# Reshaping a minibinder for a putative nickel-responsive regulator

A lone arginine stands out on a surface made mostly of threonines, histidines and aliphatic side chains. This largely β-sheet site belongs to our target, a putative nickel-responsive regulator from Synergistales. All structures and binding effects below are computed predictions, not laboratory measurements.

Target sequence: MEELVRFSISIPKSLLDEFERWLHSHGMVNRSEALRQMMRSFIAQSKWEFQEGIVSGTVTVIYDHHRHDAVSEITSIQHKYGHIIVCTTHVHIDHSNCLEAIILLGEIDEIKRFLIDLNSLKGIKEIRTSMVNI

Starting minibinder, 87 residues: SVNAILQEILDTLAAMYRRLERLLREGVKLEAGMRVSFLVESAGEIFRVTALIRRFWEKDGHRYVDVSYFDRDGREAHSRFRIPAPQ

Here is the predicted structure of the unmutated complex.
């Protein structure tokens, strides 16, 4: 039997309202169960971080290409980490949104630094990662 | 959906890289303005993609090729590949 622990967090009201609308549209999952599922999923997606050596994978970024701050920052990060970037593709998926797929191959610590820098940007709508240890 | 668009991009990139690498390994001289065609399998479908070679360039000891193609929905995609240096 697994012990349950209670804790409290502060959440901006608009974010909580969006989350609860999402829960409602997806059935009867309560907030605690939804959070547990999100935590398990996030941890599972991050298991590559605890390994060593060379990692390969894909990072997907969705952003508004009219936001010069986002475009400039993404470009700068790609330049800083050019040595681990094997392939990139960008597509304008509509008038406002660009999808950029970035294929990485490099040492795990450097890919971690790349992801930390990328996740610190404020102009990005979505970041998705899929990594495997080689 | 974004997931479907991404999967098609990744499958196309993999097929394109294999085609380009094979042509380069076989000694085919690829130049800007040339078109390269290949088959892509994605989501159980097989379709043809034709990529336009835009340019070759070098940076920091690595060779690159820039290409463009149109996806099945007519969106133009721009891809950059790091390719092996000549022997």

The binder lays helix 1 across the target's sheet, while its strand 4 pairs with the target strand running from V86 to H90. Each mutant is made from the running best, initially this starting design, and compared with it. Substitutions carry forward only when the mutant ranks higher.

## S79->L

Problem: What happens when S79->L puts a leucine in the binder's strand 4?

Solution: The mutant ranks far lower. Serine hydrogen-bonds to target T89, whereas the leucine version has no reliable predicted position on the target. Leucine cannot make that bond, and its bulk may also crowd the paired strands.

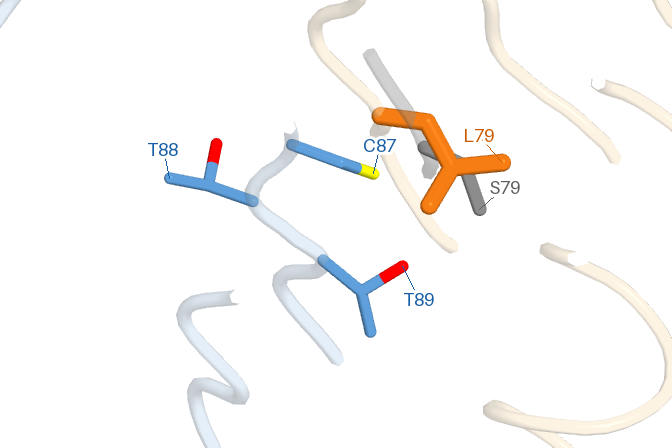
S79->L near target C87, T88 and T89, with the old side chain in gray, the new one in orange and target residues in blue. In every panel, a dashed line is a polar contact in that particular model; the text follows the consensus of the predictions, so the two can differ.

## N3->D and D71->L

Problem: How does the binder fare with N3->D in helix 1 and D71->L in strand 3?

Solution: Computed binding goes up, and both substitutions join the running best. At position 3, a hydrogen bond to target R128 becomes a salt bridge. L71 rests against target V91, where aspartate had no lasting contact, and binder R75 gains a hydrogen bond to the backbone of target I93. Either charge pairing or hydrophobic packing could be responsible.

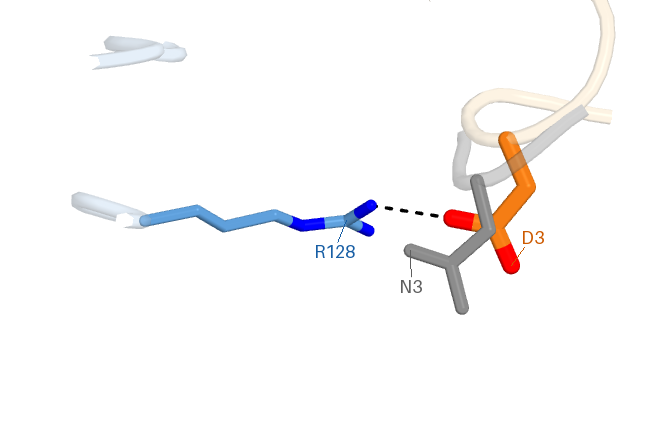
N3->D beside target R128.

## I5->L and L6->S

Problem: What comes of changing two neighbors in helix 1, I5->L and L6->S?

Solution: This is a poorer predicted binder. L5 settles against target I93, which isoleucine only grazes, and binder L13 picks up target I103. However, L6's packing against target T60 gives way to serine's faint contact with T60 and L99. Lost nonpolar surface at position 6 is a plausible cause, though neither substitution is tested alone.

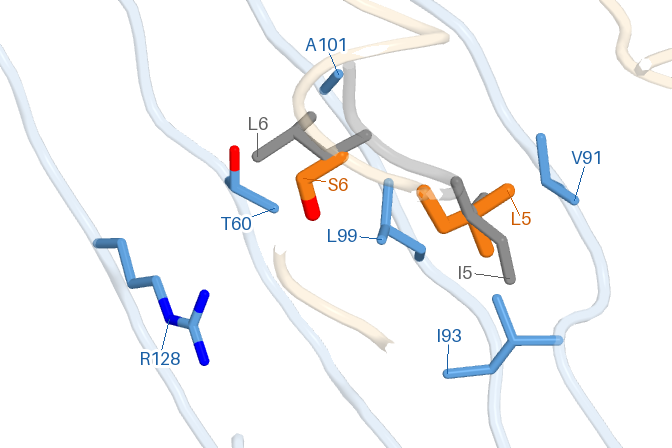
I5->L and L6->S with target residues including T60, I93 and L99.

## R80->P

Problem: How does strand 4 respond to R80->P?

Solution: Computed binding drops sharply, and no convincing complex is predicted. R80 makes a backbone hydrogen bond with target T88. Proline lacks an amide hydrogen and restricts the backbone, so it probably disrupts the strand pairing.

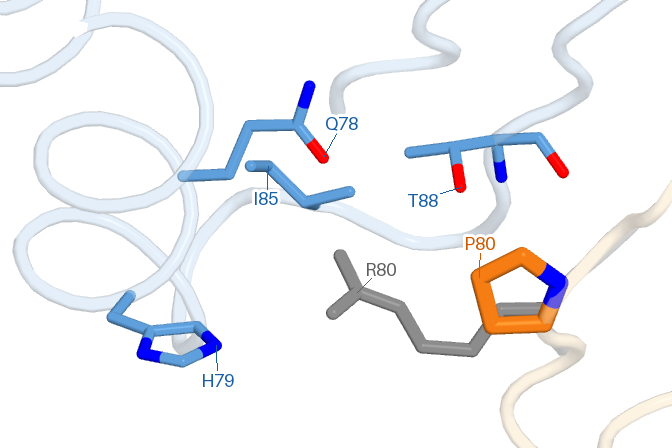
R80->P laid onto the earlier design's pose, near target Q78, H79, I85 and T88.

## R80->T

Problem: What about R80->T at the same position?

Solution: The ranking is essentially unchanged, so R80 stays. Threonine, which suits β strands, keeps the backbone bond to target T88. Together with the proline mutant, this suggests that the main chain matters more here than the arginine side chain.

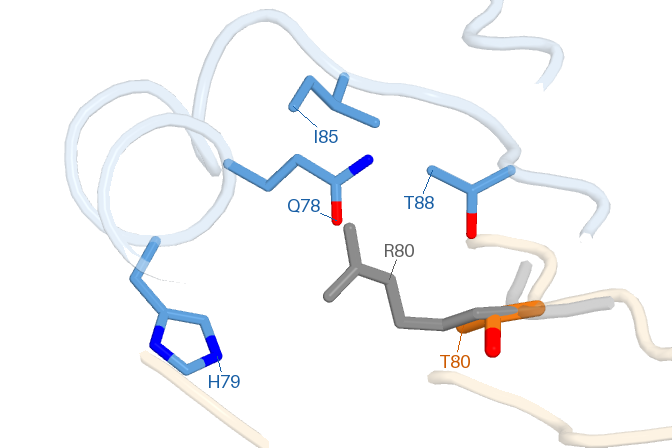
R80->T near target Q78, H79, I85 and T88.

## V2->E and R82->T

Problem: What is the effect of V2->E in helix 1 together with R82->T in strand 4?

Solution: The pair is computed to be unfavorable. Valine's packing against target I62 is replaced by a negative charge near target E126. T82 keeps the backbone pairing with target V86 but loses arginine's hydrogen bond to the backbone of target H83. Repulsion, the missing bond or both may outweigh new contacts from binder L13 and Y17 to target I103 and V86, respectively.

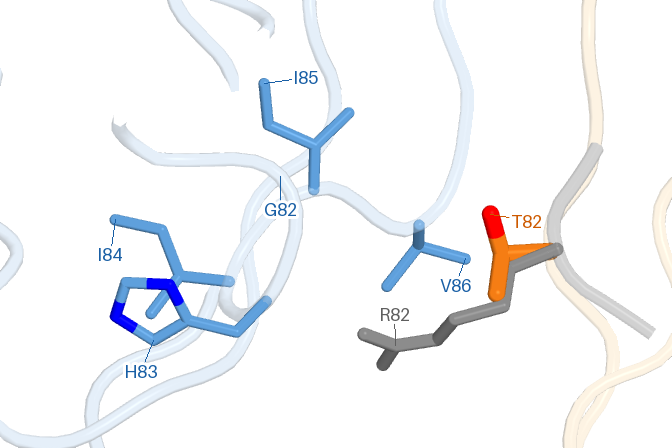
R82->T alongside target G82 through V86.

## L13->S

Problem: Where does the binder rank after L13->S puts a small polar residue in helix 1?

Solution: It ranks higher and becomes the running best. Leucine leans on target C87, whereas serine hydrogen-bonds to target T89. Binder L10 also gains packing against target I103, while binder R75 loses its contact with target V91. A small hydroxyl seems well suited to meeting the threonine's own hydroxyl.

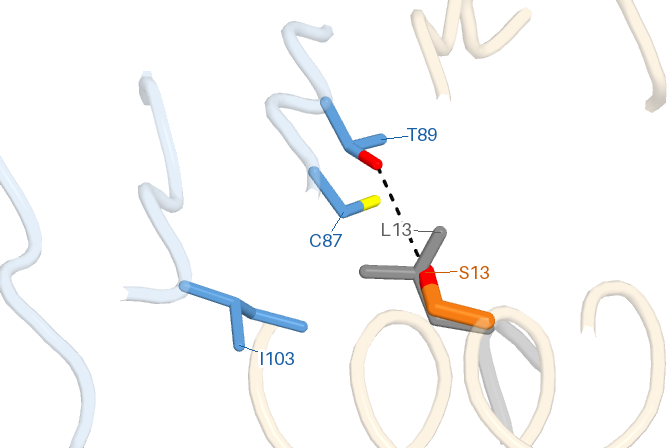
L13->S with target C87, T89 and I103.

## D3->N

Problem: What happens when D3->N restores the starting residue in helix 1?

Solution: Computed binding holds level, and D3 remains. The salt bridge to target R128 reverts to a hydrogen bond, which apparently serves about as well. This hints that D71->L mattered more in the earlier pair, although the background now includes S13.

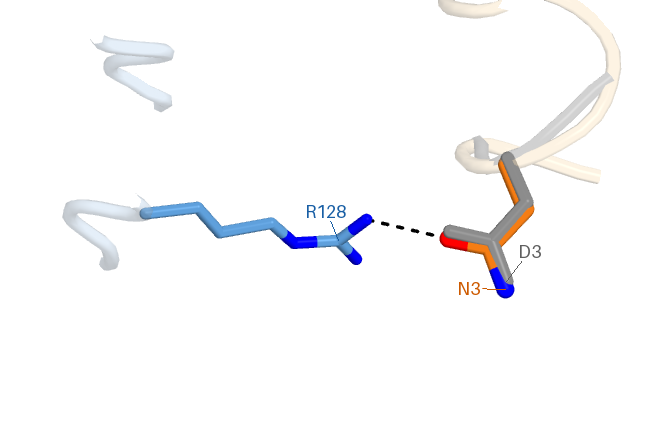
D3->N beside target R128.

## L10->H

Problem: How does L10->H, in helix 1, affect the prediction?

Solution: The mutant is expected to be a weaker binder. Leucine sits against target T58 and I103, but histidine only brushes them, perhaps because its flat, polar ring fits poorly. Binder I9 and H78 also lose packing against target V91 and H90, respectively. New contacts from binder L6, L71 and R75 do not appear to compensate.

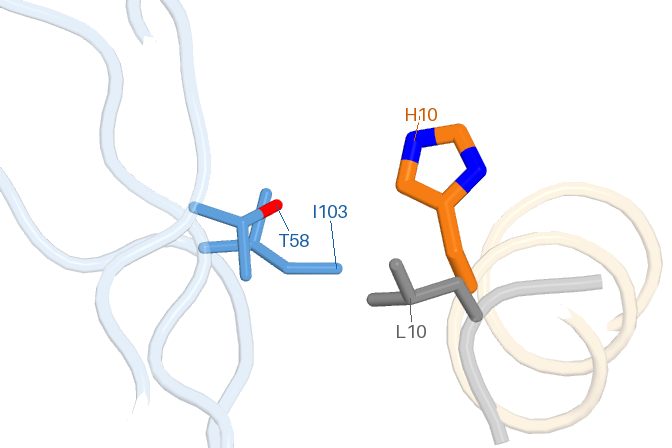
L10->H facing target T58 and I103.

## L6->K and H62->Y

Problem: What follows from L6->K in helix 1 combined with H62->Y in strand 3?

Solution: The mutant ranks about the same, so neither is kept. Lysine preserves leucine's packing against target T60, adds L99 and forms a salt bridge with E126, but also approaches the target's positive R128. Y62 rests on target H83, which histidine only skims, while binder V2 loses target I62. These gains and costs may cancel.

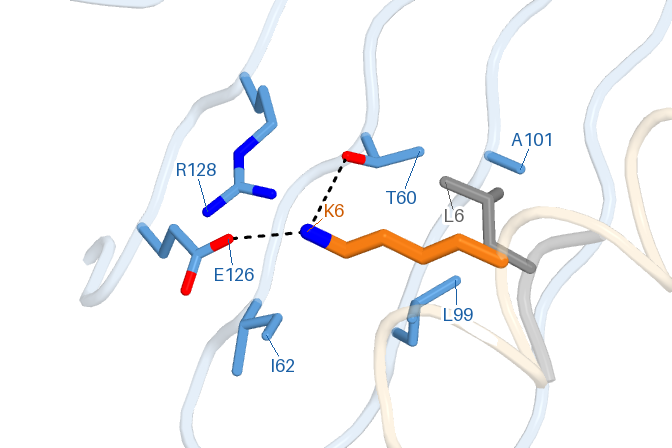
L6->K among target residues including T60, L99, E126 and R128.

## I9->N

Problem: What does I9->N, an amide in place of a branched hydrocarbon, do in helix 1?

Solution: It gives a much poorer predicted binder. Isoleucine spans target T89 and V91, while asparagine retains only T89. Binder V2 and L10 lose contacts with target I62 and I103, respectively, though binder L6, R75 and S79 gain some packing. Burying an amide without a hydrogen-bond partner is a likely penalty.

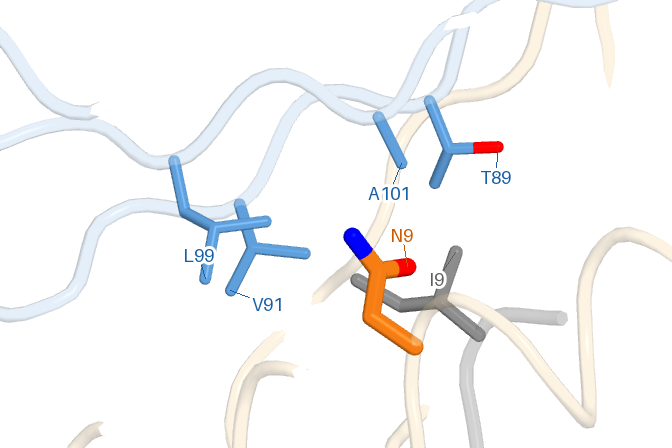
I9->N with target T89, V91, L99 and A101.

## Y69->L

Problem: How does Y69->L in strand 3 compare with the running best?

Solution: It ranks lower. Both residues make only glancing contact with target T89, so direct contacts do not explain the result. Packing shifts elsewhere: binder L6 and I9 gain target L99, while binder V2 and L10 lose target I62 and I103. Tyrosine might help position helix 1 from within the binder.

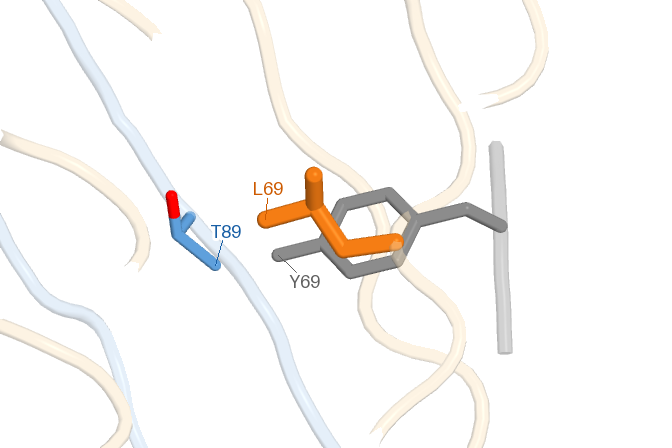
Y69->L near target T89.

## K59->H

Problem: Does K59->H in strand 2 move the prediction?

Solution: Computed binding hardly changes, and K59 stays. Lysine is only marginally in touch with target H79 in the running best, and histidine has no consistent target contact. There seems to be little to lose here.

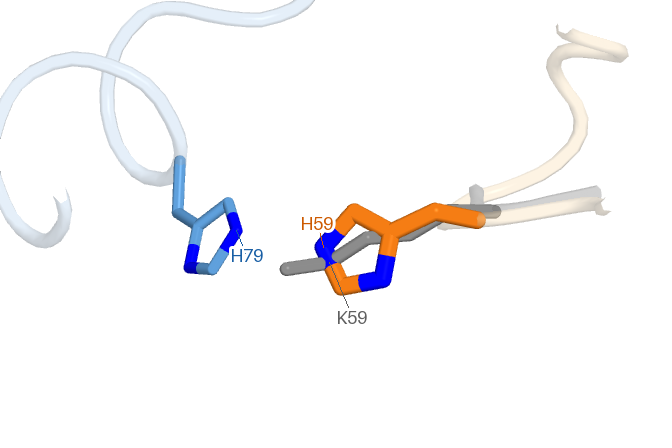
K59->H near target H79.

## R75->M

Problem: What happens when R75->M removes a charge from strand 4?

Solution: The substitution is computed to be roughly neutral and is not kept. Arginine hydrogen-bonds to the backbone of target H92 and I93 and lies against I93. Methionine gives up those bonds but contacts target V91 and I93, and binder L71 also meets V91. Hydrophobic packing may make up for the lost polar contacts.

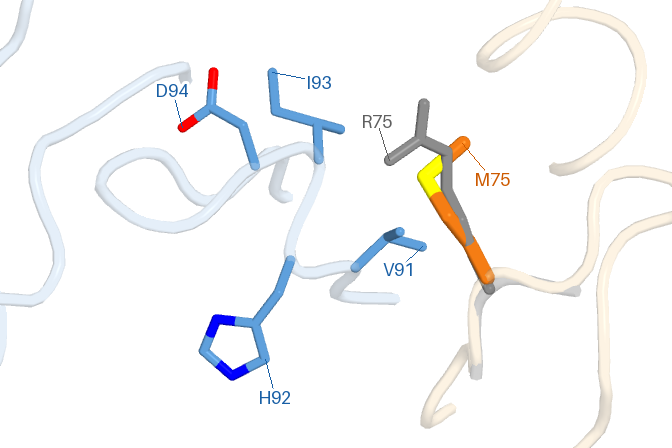
R75->M alongside target V91 through D94.

## H78->R and F81->Y

Problem: How do H78->R and F81->Y, both in strand 4, fare together?

Solution: They rank about level with the running best, which stands. R78 keeps the backbone bond to target H90 but loses histidine's packing there, and Y81 covers target C87 as phenylalanine does. Binder R75 and S79 add packing against target V91 and T89, respectively. The preserved strand pairing may explain the tolerance.

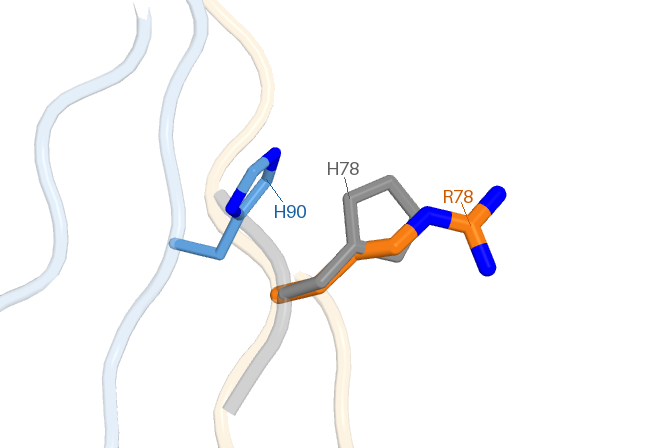
H78->R beside target H90.

## Q7->E

Problem: What does an added negative charge, Q7->E, do in helix 1?

Solution: Predicted binding is much the same, so Q7 remains. Neither residue holds a contact with the target, so the charge presumably has no partner close enough to matter.

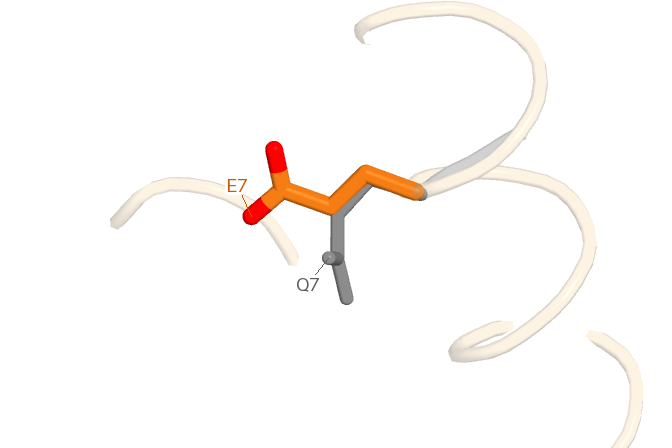
Q7->E, with no target residue near enough to be drawn.

## R63->V

Problem: How does R63->V in strand 3 turn out?

Solution: The mutant is expected to be a stronger binder and becomes the running best. Neither residue steadily contacts the target, so the cause is unclear. New packing appears elsewhere, between binder Y17 and target V86, binder S79 and target T89, and binder R82 and target H83. Valine favors β strands and may help the binder's sheet settle into place.

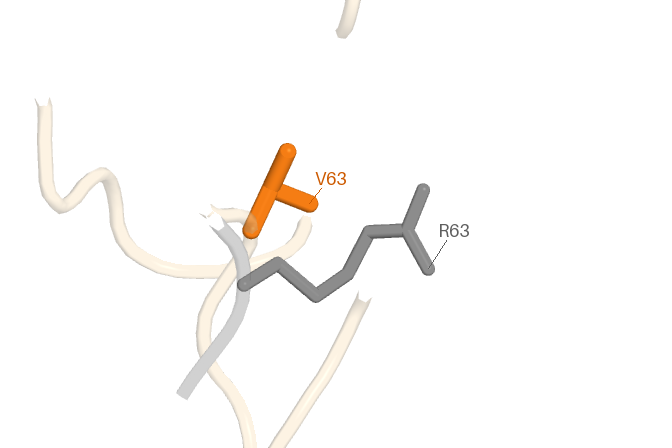
R63->V, with no target residue close enough to be shown.

## The overall best design

The best design carries N3->D, L13->S, R63->V and D71->L. It ranks far higher than the start, and its interface is predicted with confidence.

Final sequence: SVDAILQEILDTSAAMYRRLERLLREGVKLEAGMRVSFLVESAGEIFRVTALIRRFWEKDGHVYVDVSYFLRDGREAHSRFRIPAPQ

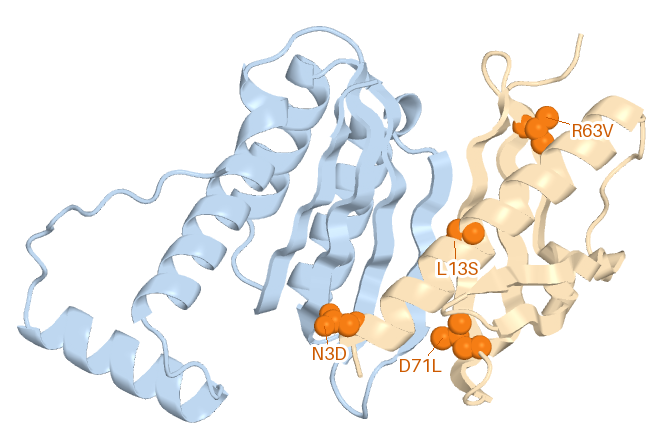
The whole final complex, with the target in pale blue, the binder in pale orange and side chains that differ from the start as orange spheres.

## What this target wants from a binder

The predictions favor an intact strand pairing, with binder positions 78, 80 and 82 bonded to the backbones of target H90, T88 and V86. Position 80 accepts arginine or threonine, but proline should be avoided. Position 79 strongly prefers a small serine that bonds to target T89 over leucine. An aromatic residue at 81 covers target C87, and arginine at 82 reaches target H83, although its value is never isolated.

On helix 1, the predictions favor aliphatic side chains at 9 and 10, covering target T89 and V91, and T58 and I103, respectively. The polar replacements tried there rank lower, especially at 9. Position 13 instead prefers serine, offering a hydrogen bond to target T89, and position 3 can meet target R128 with aspartate or asparagine. More tentatively, the paired substitutions favor a side chain at 6 long enough to pack against target T60, and warn against an acidic residue at 2, near target E126.

Around this core, binder position 75 takes arginine or methionine, and leucine at 71 may help. The predictions also favor valine at 63 and tyrosine at 69 despite little or no target contact, possibly because they support the fold that presents the helix and strand.